Q: The target site has an aspartate beside two alanines, an acid next to almost nothing. What faces it? The target is an Htaa domain-containing protein from Streptomyces, and the binder is a helical minibinder of 86 residues.
Target sequence: MDAPVRGAWLRAGISRDGGPLVETGHVVWLQSGTLYADSRGFAGRTSYDGDQVTFHHDVGTPGHDVGTLRSEGTRMIETGTNLDGSTFMEVWTPLSAGDGPDGSWSVAGTQTVRVGSHVVHVDAAGGAHFDLTGTMMADVDAAALNEDAYSAAVRGHLFASITGLGVDGY
Starting binder: SDDEEDDEFIARAARSFRELLARDPRSAALQVAYALRLMLLEHGRLSERVIDFLLERIREAQPDGDLYDEVVAAVRARQPGYQPPR

A: That aspartate is the target's Asp123, beside Ala124 and Ala125. In the starting model, the binder's Tyr34 hydrogen-bonds to it from helix 2, which lies along the site with helix 1. Structures and outcomes alike are computed: each swap's effect is inferred from how a prediction model scores the interface, not measured. Whether any design really binds is unknown.

Q: Start there, then. What if Y34F/Q31L strips polar groups from two helix 2 residues?

A: Tyr34 also touches His121, Ala125, Ala128, Arg155 and Leu158. Gln31 hydrogen-bonds to Ser161 and the backbone of His129, and touches Leu158 and Ile162. The mutant is predicted to be strongly deleterious, and the start remains the running best. The model settles on no reliable pose, so new contacts can't be read. Both swaps remove hydrogen-bonding groups, a plausible shared cause.

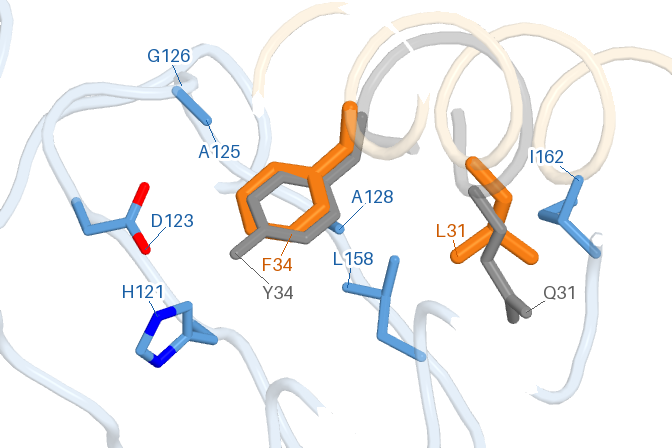
Close-up of Y34F and Q31L, old side chains gray and new ones orange, with target residues His121, Asp123, Ala125, Gly126, Ala128, Leu158 and Ile162 in blue. Only one of the repeated predictions is pictured each time, with dashes for its possible hydrogen bonds; the discussion ignores those that don't recur across predictions.

Q: Next, R37Q on helix 2 with D66G on helix 4?

A: Arg37 touches Ala125 and hydrogen-bonds to its backbone; Asp66 only grazes Thr24. This pair is expected to hurt badly, so it is dropped. Again the predicted complex is too uncertain to show what replaces those contacts. Glutamine is shorter than arginine and uncharged, which may matter, but the two swaps can't be separated.

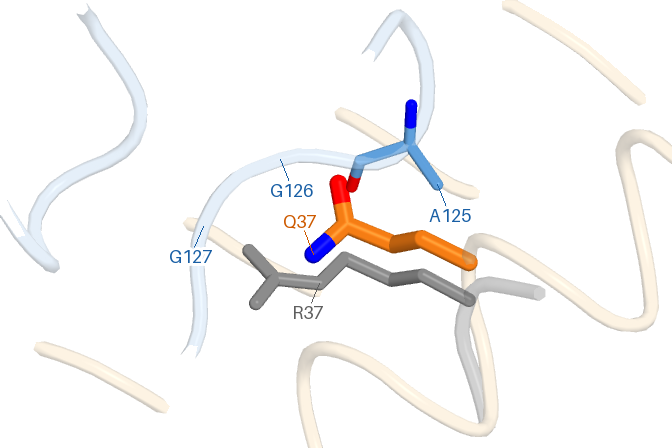
Close-up of R37Q with target residues Ala125, Gly126 and Gly127.

Q: Would keeping the charge help? Consider R37K/Q62R, the second swap being in a loop.

A: Arg37 has the same role as before, and Gln62 rests against Gly25. The mutant is predicted to be deleterious, though less severely, and isn't kept. Lys37 merely brushes Ala125, without the hydrogen bond, while Arg62 touches Gly25 and His26. His43 and Val50 gain contacts with Tyr170, evidently not enough to compensate. Positive charge alone probably doesn't replace what arginine does at 37.

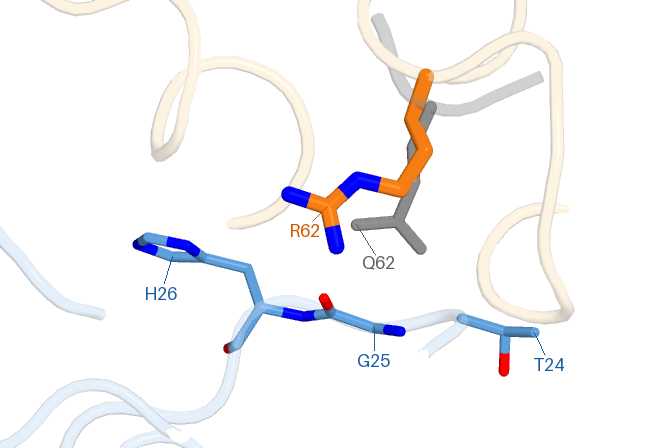
Close-up of Q62R with target residues Thr24, Gly25 and His26.

Q: Turning to helix 1 and the loop after it, how does F9I/D24R fare?

A: Phe9 lies against Thr163, and Asp24 hydrogen-bonds to the backbone of Asp131. The prediction is strongly deleterious, leaving the start in place. No trustworthy pose emerges. Isoleucine loses the aromatic ring, a possible cost, but the contacts can't say which swap matters more.

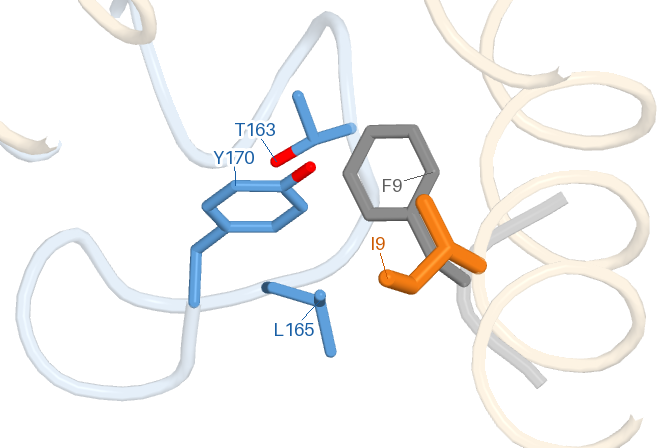
Close-up of F9I with target residues Thr163, Leu165 and Tyr170.

Q: What about R23S near the end of helix 1, joined with L41I on helix 2?

A: Arg23 makes only slight contact with Thr133 and Ser161 in this model, whereas Leu41 sits on Ala124 and Ala125. Even so, the mutant is expected to hurt a great deal and is set aside. The binding pose is lost to confident prediction. Such light contacts at Arg23 don't explain so large an effect, and the pairing hides each swap's share.

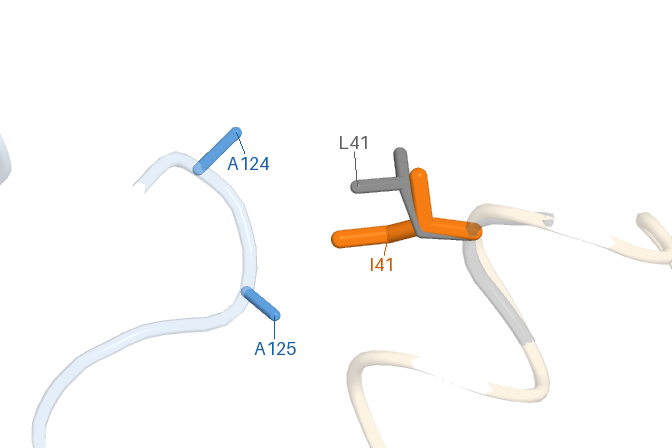
Close-up of L41I, laid onto the earlier design's pose, with target residues Ala124 and Ala125.

Q: Now D24N/L38R, which alters charge at both positions?

A: Asp24 hydrogen-bonds to the backbone of Asp131, and Leu38 touches Ala125, Arg155 and Phe159. This mutant is predicted to be beneficial, so both swaps carry forward into the running best. Arg38 forms a salt bridge with Asp123 and still touches Ala125 and Phe159; Asn24 lightly meets His26, His129 and Asp131. Both changes plausibly suit the nearby acids, one adding positive charge and the other removing negative charge.

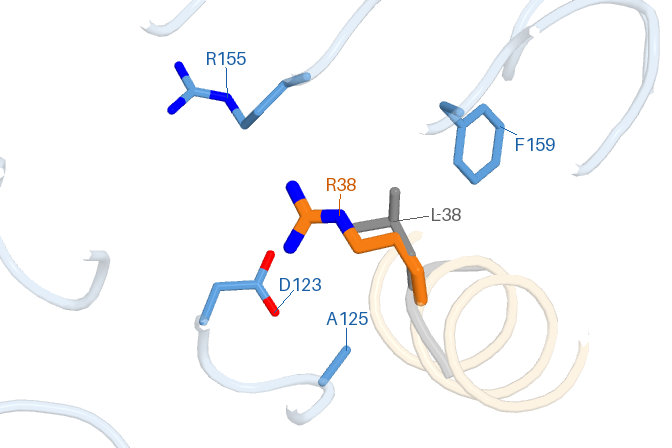
Close-up of L38R with target residues Asp123, Ala125, Arg155 and Phe159.

Q: Further along helix 2, does M39F/E42V suit the site?

A: Met39 touches Tyr170 in the running best, and Glu42 just reaches Val167. The prediction is deleterious, and neither swap is kept. Phe39 keeps Tyr170 and adds Thr163, while Val42 has no lasting contact. The extra contact at 39 doesn't explain the loss; perhaps the bulkier ring fits less easily.

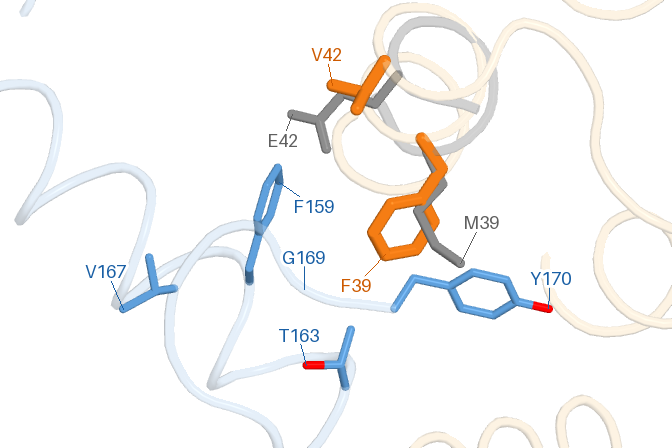
Close-up of M39F and E42V with target residues Phe159, Thr163, Val167, Gly169 and Tyr170.

Q: And E5R/F9Y, both on helix 1?

A: Glu5 has no steady partner, while Phe9 touches Thr163 and Tyr170. The mutant is expected to help, and both swaps join the running best. Arg5 now lies against Tyr170. Tyr9 hydrogen-bonds to the backbone of Leu165 and touches Leu165, Gly166 and Tyr170. Tyrosine keeps the aromatic ring and adds a polar hydroxyl, a likely advantage, though Arg5 may contribute too.

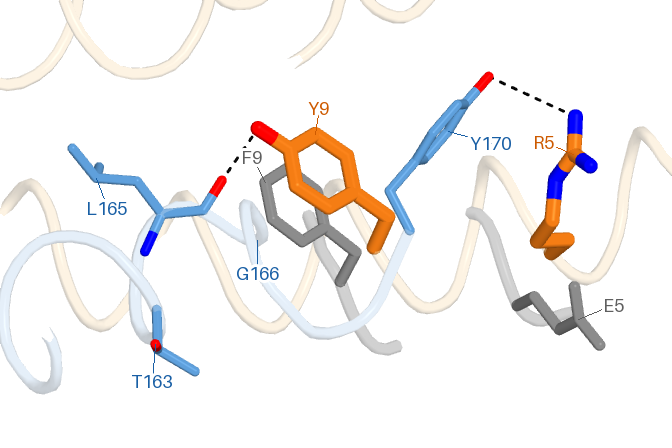
Close-up of F9Y and E5R with target residues Thr163, Leu165, Gly166 and Tyr170.

Q: Can helix 2 spare two arginines, as in R26L/R37S?

A: The binder's Arg26 touches the target's His26; Arg37 still holds Ala125 and its backbone. Predicted effect: strongly deleterious, with the running best unchanged. The model no longer places the complex with confidence. Both replacements lose positive charge and hydrogen-bonding capacity, which may be the common problem.

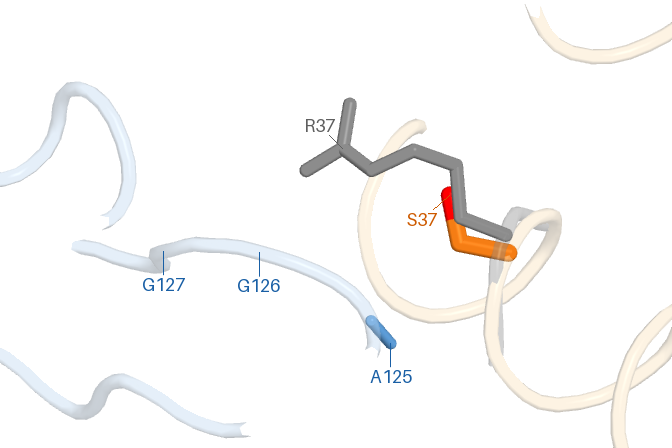
Close-up of R37S, laid onto the earlier design's pose, with target residues Ala125, Gly126 and Gly127.

Q: What does S16G/L30E do, one swap on each of the two main helices?

A: Ser16 touches Gly164 and hydrogen-bonds to its backbone, and Leu30 rests on His26. The mutant is predicted to be deleterious and goes no further. Gly16 only skims Gly164 and Leu165. Glu30 keeps His26 and gains a hydrogen bond to its backbone, but Ser27 loses one to His129 and Asp66 one to Thr24. Glycine has no side chain to replace serine's hydrogen bond, probably part of the cost.

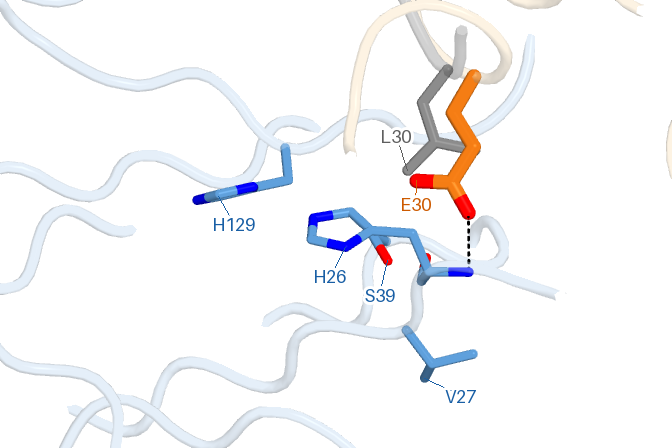
Close-up of L30E with target residues His26, Val27, Ser39 and His129.

Q: R23S returns, now with R37V. Does the newer background change things?

A: Arg23 is busier here: it forms a salt bridge with Asp131, hydrogen-bonds to the backbone of Leu132 and touches Thr133. Arg37 keeps its Ala125 contacts. The pair is expected to hurt severely and is rejected. No dependable pose remains to inspect. Neither serine nor valine carries the charge that arginine offers, a reasonable partial explanation.

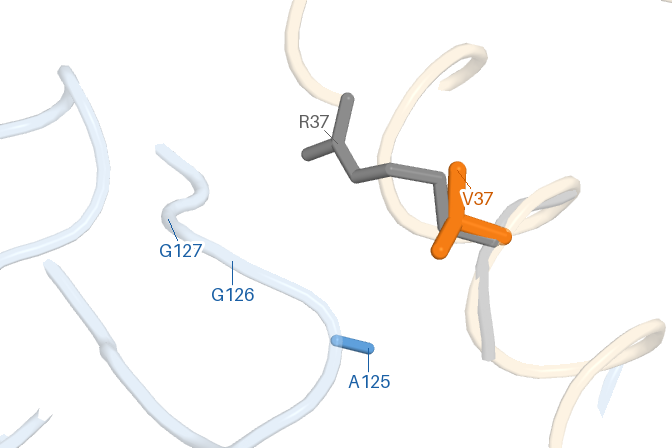
Close-up of R37V, laid onto the earlier design's pose, with target residues Ala125, Gly126 and Gly127.

Q: Would larger, less polar side chains do better, as in R23M/L30F?

A: Arg23 has the Asp131, Leu132 and Thr133 contacts just described, and Leu30 touches His26. The outcome is predicted to be strongly deleterious, so the running best stands. Met23 finds no steady contact, though Phe30 touches both Gly25 and His26. Hydrogen bonds from Asn24 to Asp131 and from Ser27 to His129 also vanish. Methionine can't form arginine's salt bridge, a likely contributor.

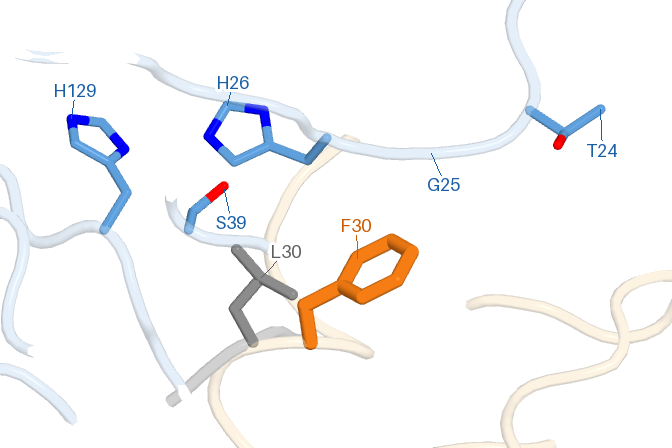
Close-up of L30F with target residues Thr24, Gly25, His26, Ser39 and His129.

Q: What if position 9 goes back to phenylalanine, with a histidine on helix 2: Y9F/L41H?

A: Tyr9 bonds to the backbone of Leu165 and touches Gly166 and Tyr170; Leu41 covers Ala124 and Ala125. This combination is predicted to be strongly deleterious and is discarded. Phe9 keeps Gly166 and Tyr170 but loses the hydrogen bond, and His41 has no steady contact. Ser27 and Arg37 each lose a hydrogen bond as well. Histidine is more polar than leucine, so it may suit the alanines less.

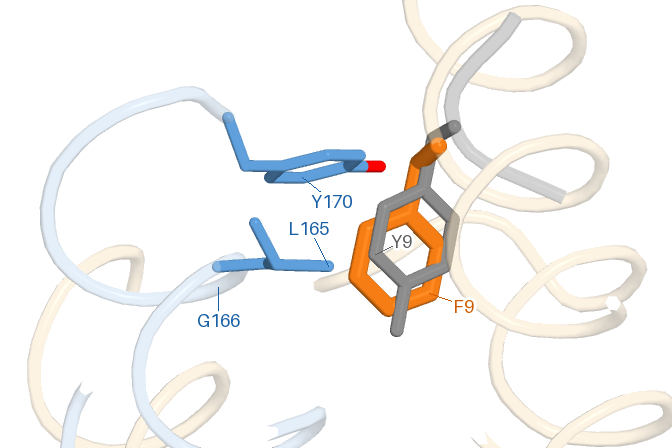
Close-up of Y9F with target residues Leu165, Gly166 and Tyr170.

Q: Y9T keeps a hydroxyl but drops the ring. How does it do alongside R37W?

A: Tyr9 and Arg37 hold the same contacts as before, around Leu165 and Ala125. The mutant is expected to hurt strongly; neither swap is adopted. The pose is too uncertain to reveal new contacts. Threonine is much smaller than tyrosine, and tryptophan lacks arginine's charge, so either could be at fault.

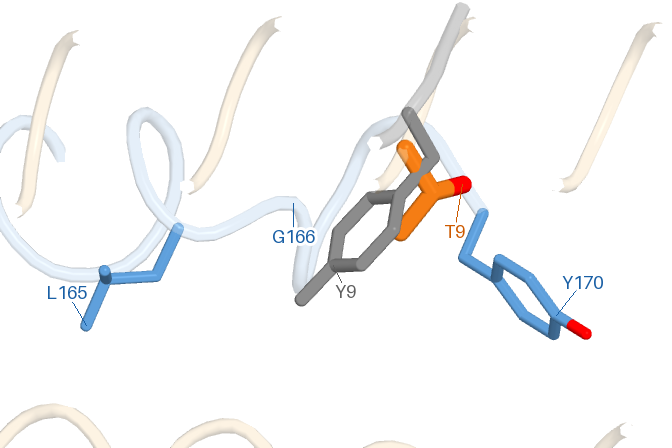
Close-up of Y9T, laid onto the earlier design's pose, with target residues Leu165, Gly166 and Tyr170.

Q: And D2E/Q62M, at the start of helix 1 and in the loop?

A: Asp2 touches nothing steadily, and Gln62 has faint contact with Thr24, Gly25 and His26. The prediction is beneficial, and both swaps enter the running best. Glu2 still lacks a target contact, whereas Met62 settles on Gly25. Methionine's less polar side chain may suit that spot, though D2E isn't ruled out as a contributor.

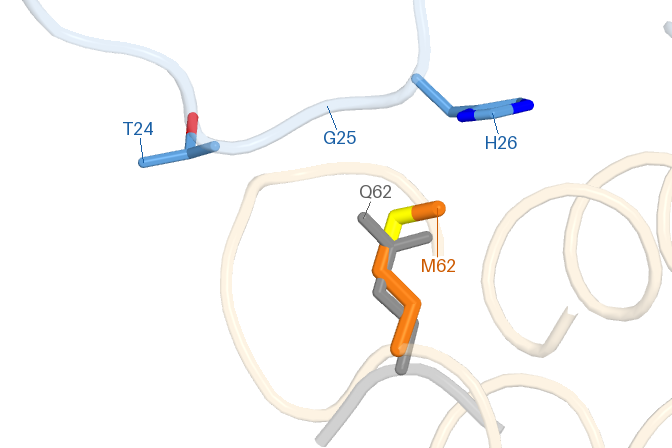
Close-up of Q62M with target residues Thr24, Gly25 and His26.

Q: Then R23Y/N24I, two neighbours facing Asp131?

A: Arg23 hydrogen-bonds to the backbone of Asp131 and Leu132 and forms the salt bridge with Asp131, to which Asn24 also hydrogen-bonds. The mutant is predicted to be strongly deleterious, and the running best is retained. No confident arrangement replaces the old one. Losing positive charge and polarity beside an acid is a plausible reason.

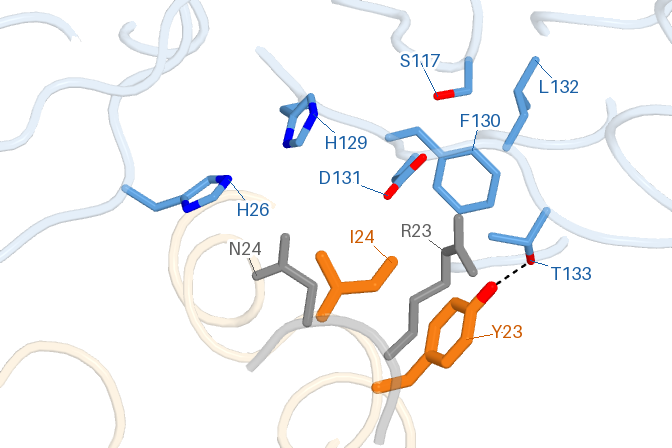
Close-up of R23Y and N24I with target residues His26, Ser117, His129, Phe130, Asp131, Leu132 and Thr133.

Q: Which design ends up best overall?

A: The one carrying D2E, E5R, F9Y, D24N, L38R and Q62M, predicted to be far better than the start.
Final binder: SEDERDDEYIARAARSFRELLARNPRSAALQVAYALRRMLLEHGRLSERVIDFLLERIREAMPDGDLYDEVVAAVRARQPGYQPPR

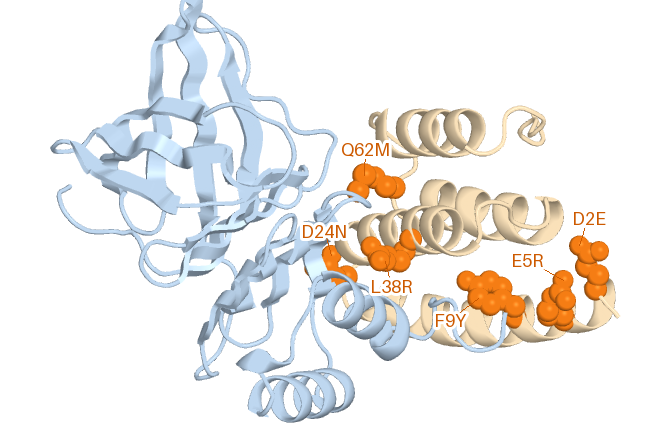
The whole final complex, target pale blue and binder pale orange, with side chains that differ from the start shown as orange spheres.

Q: So what does this target want from a binder?

A: The predictions favor positive, hydrogen-bonding side chains near its acids and exposed backbone. Arg23 serves Asp131 and Leu132, and Arg37 serves Ala125 and Gly127. Every replacement tried at either is predicted to be deleterious, though always alongside another swap. Arg38 beside Asp123 and Asn24 beside Asp131 arrive together, so their benefit is shared. Position 9 favors tyrosine, with both ring and hydroxyl, near Leu165; Arg5 arrives with it and meets Tyr170. Tyr34, bonded to His121 and Asp123, looks worth keeping, though only one paired swap tests it. Leu41 suits the small alanines better than isoleucine or histidine appear to, and Leu30 and Met39 are best left alone, again on paired evidence. At 62, methionine looks preferable to arginine near Gly25. Above all, avoid trading the arginines at 23 and 37 for neutral side chains, or assuming that an added contact means stronger predicted binding.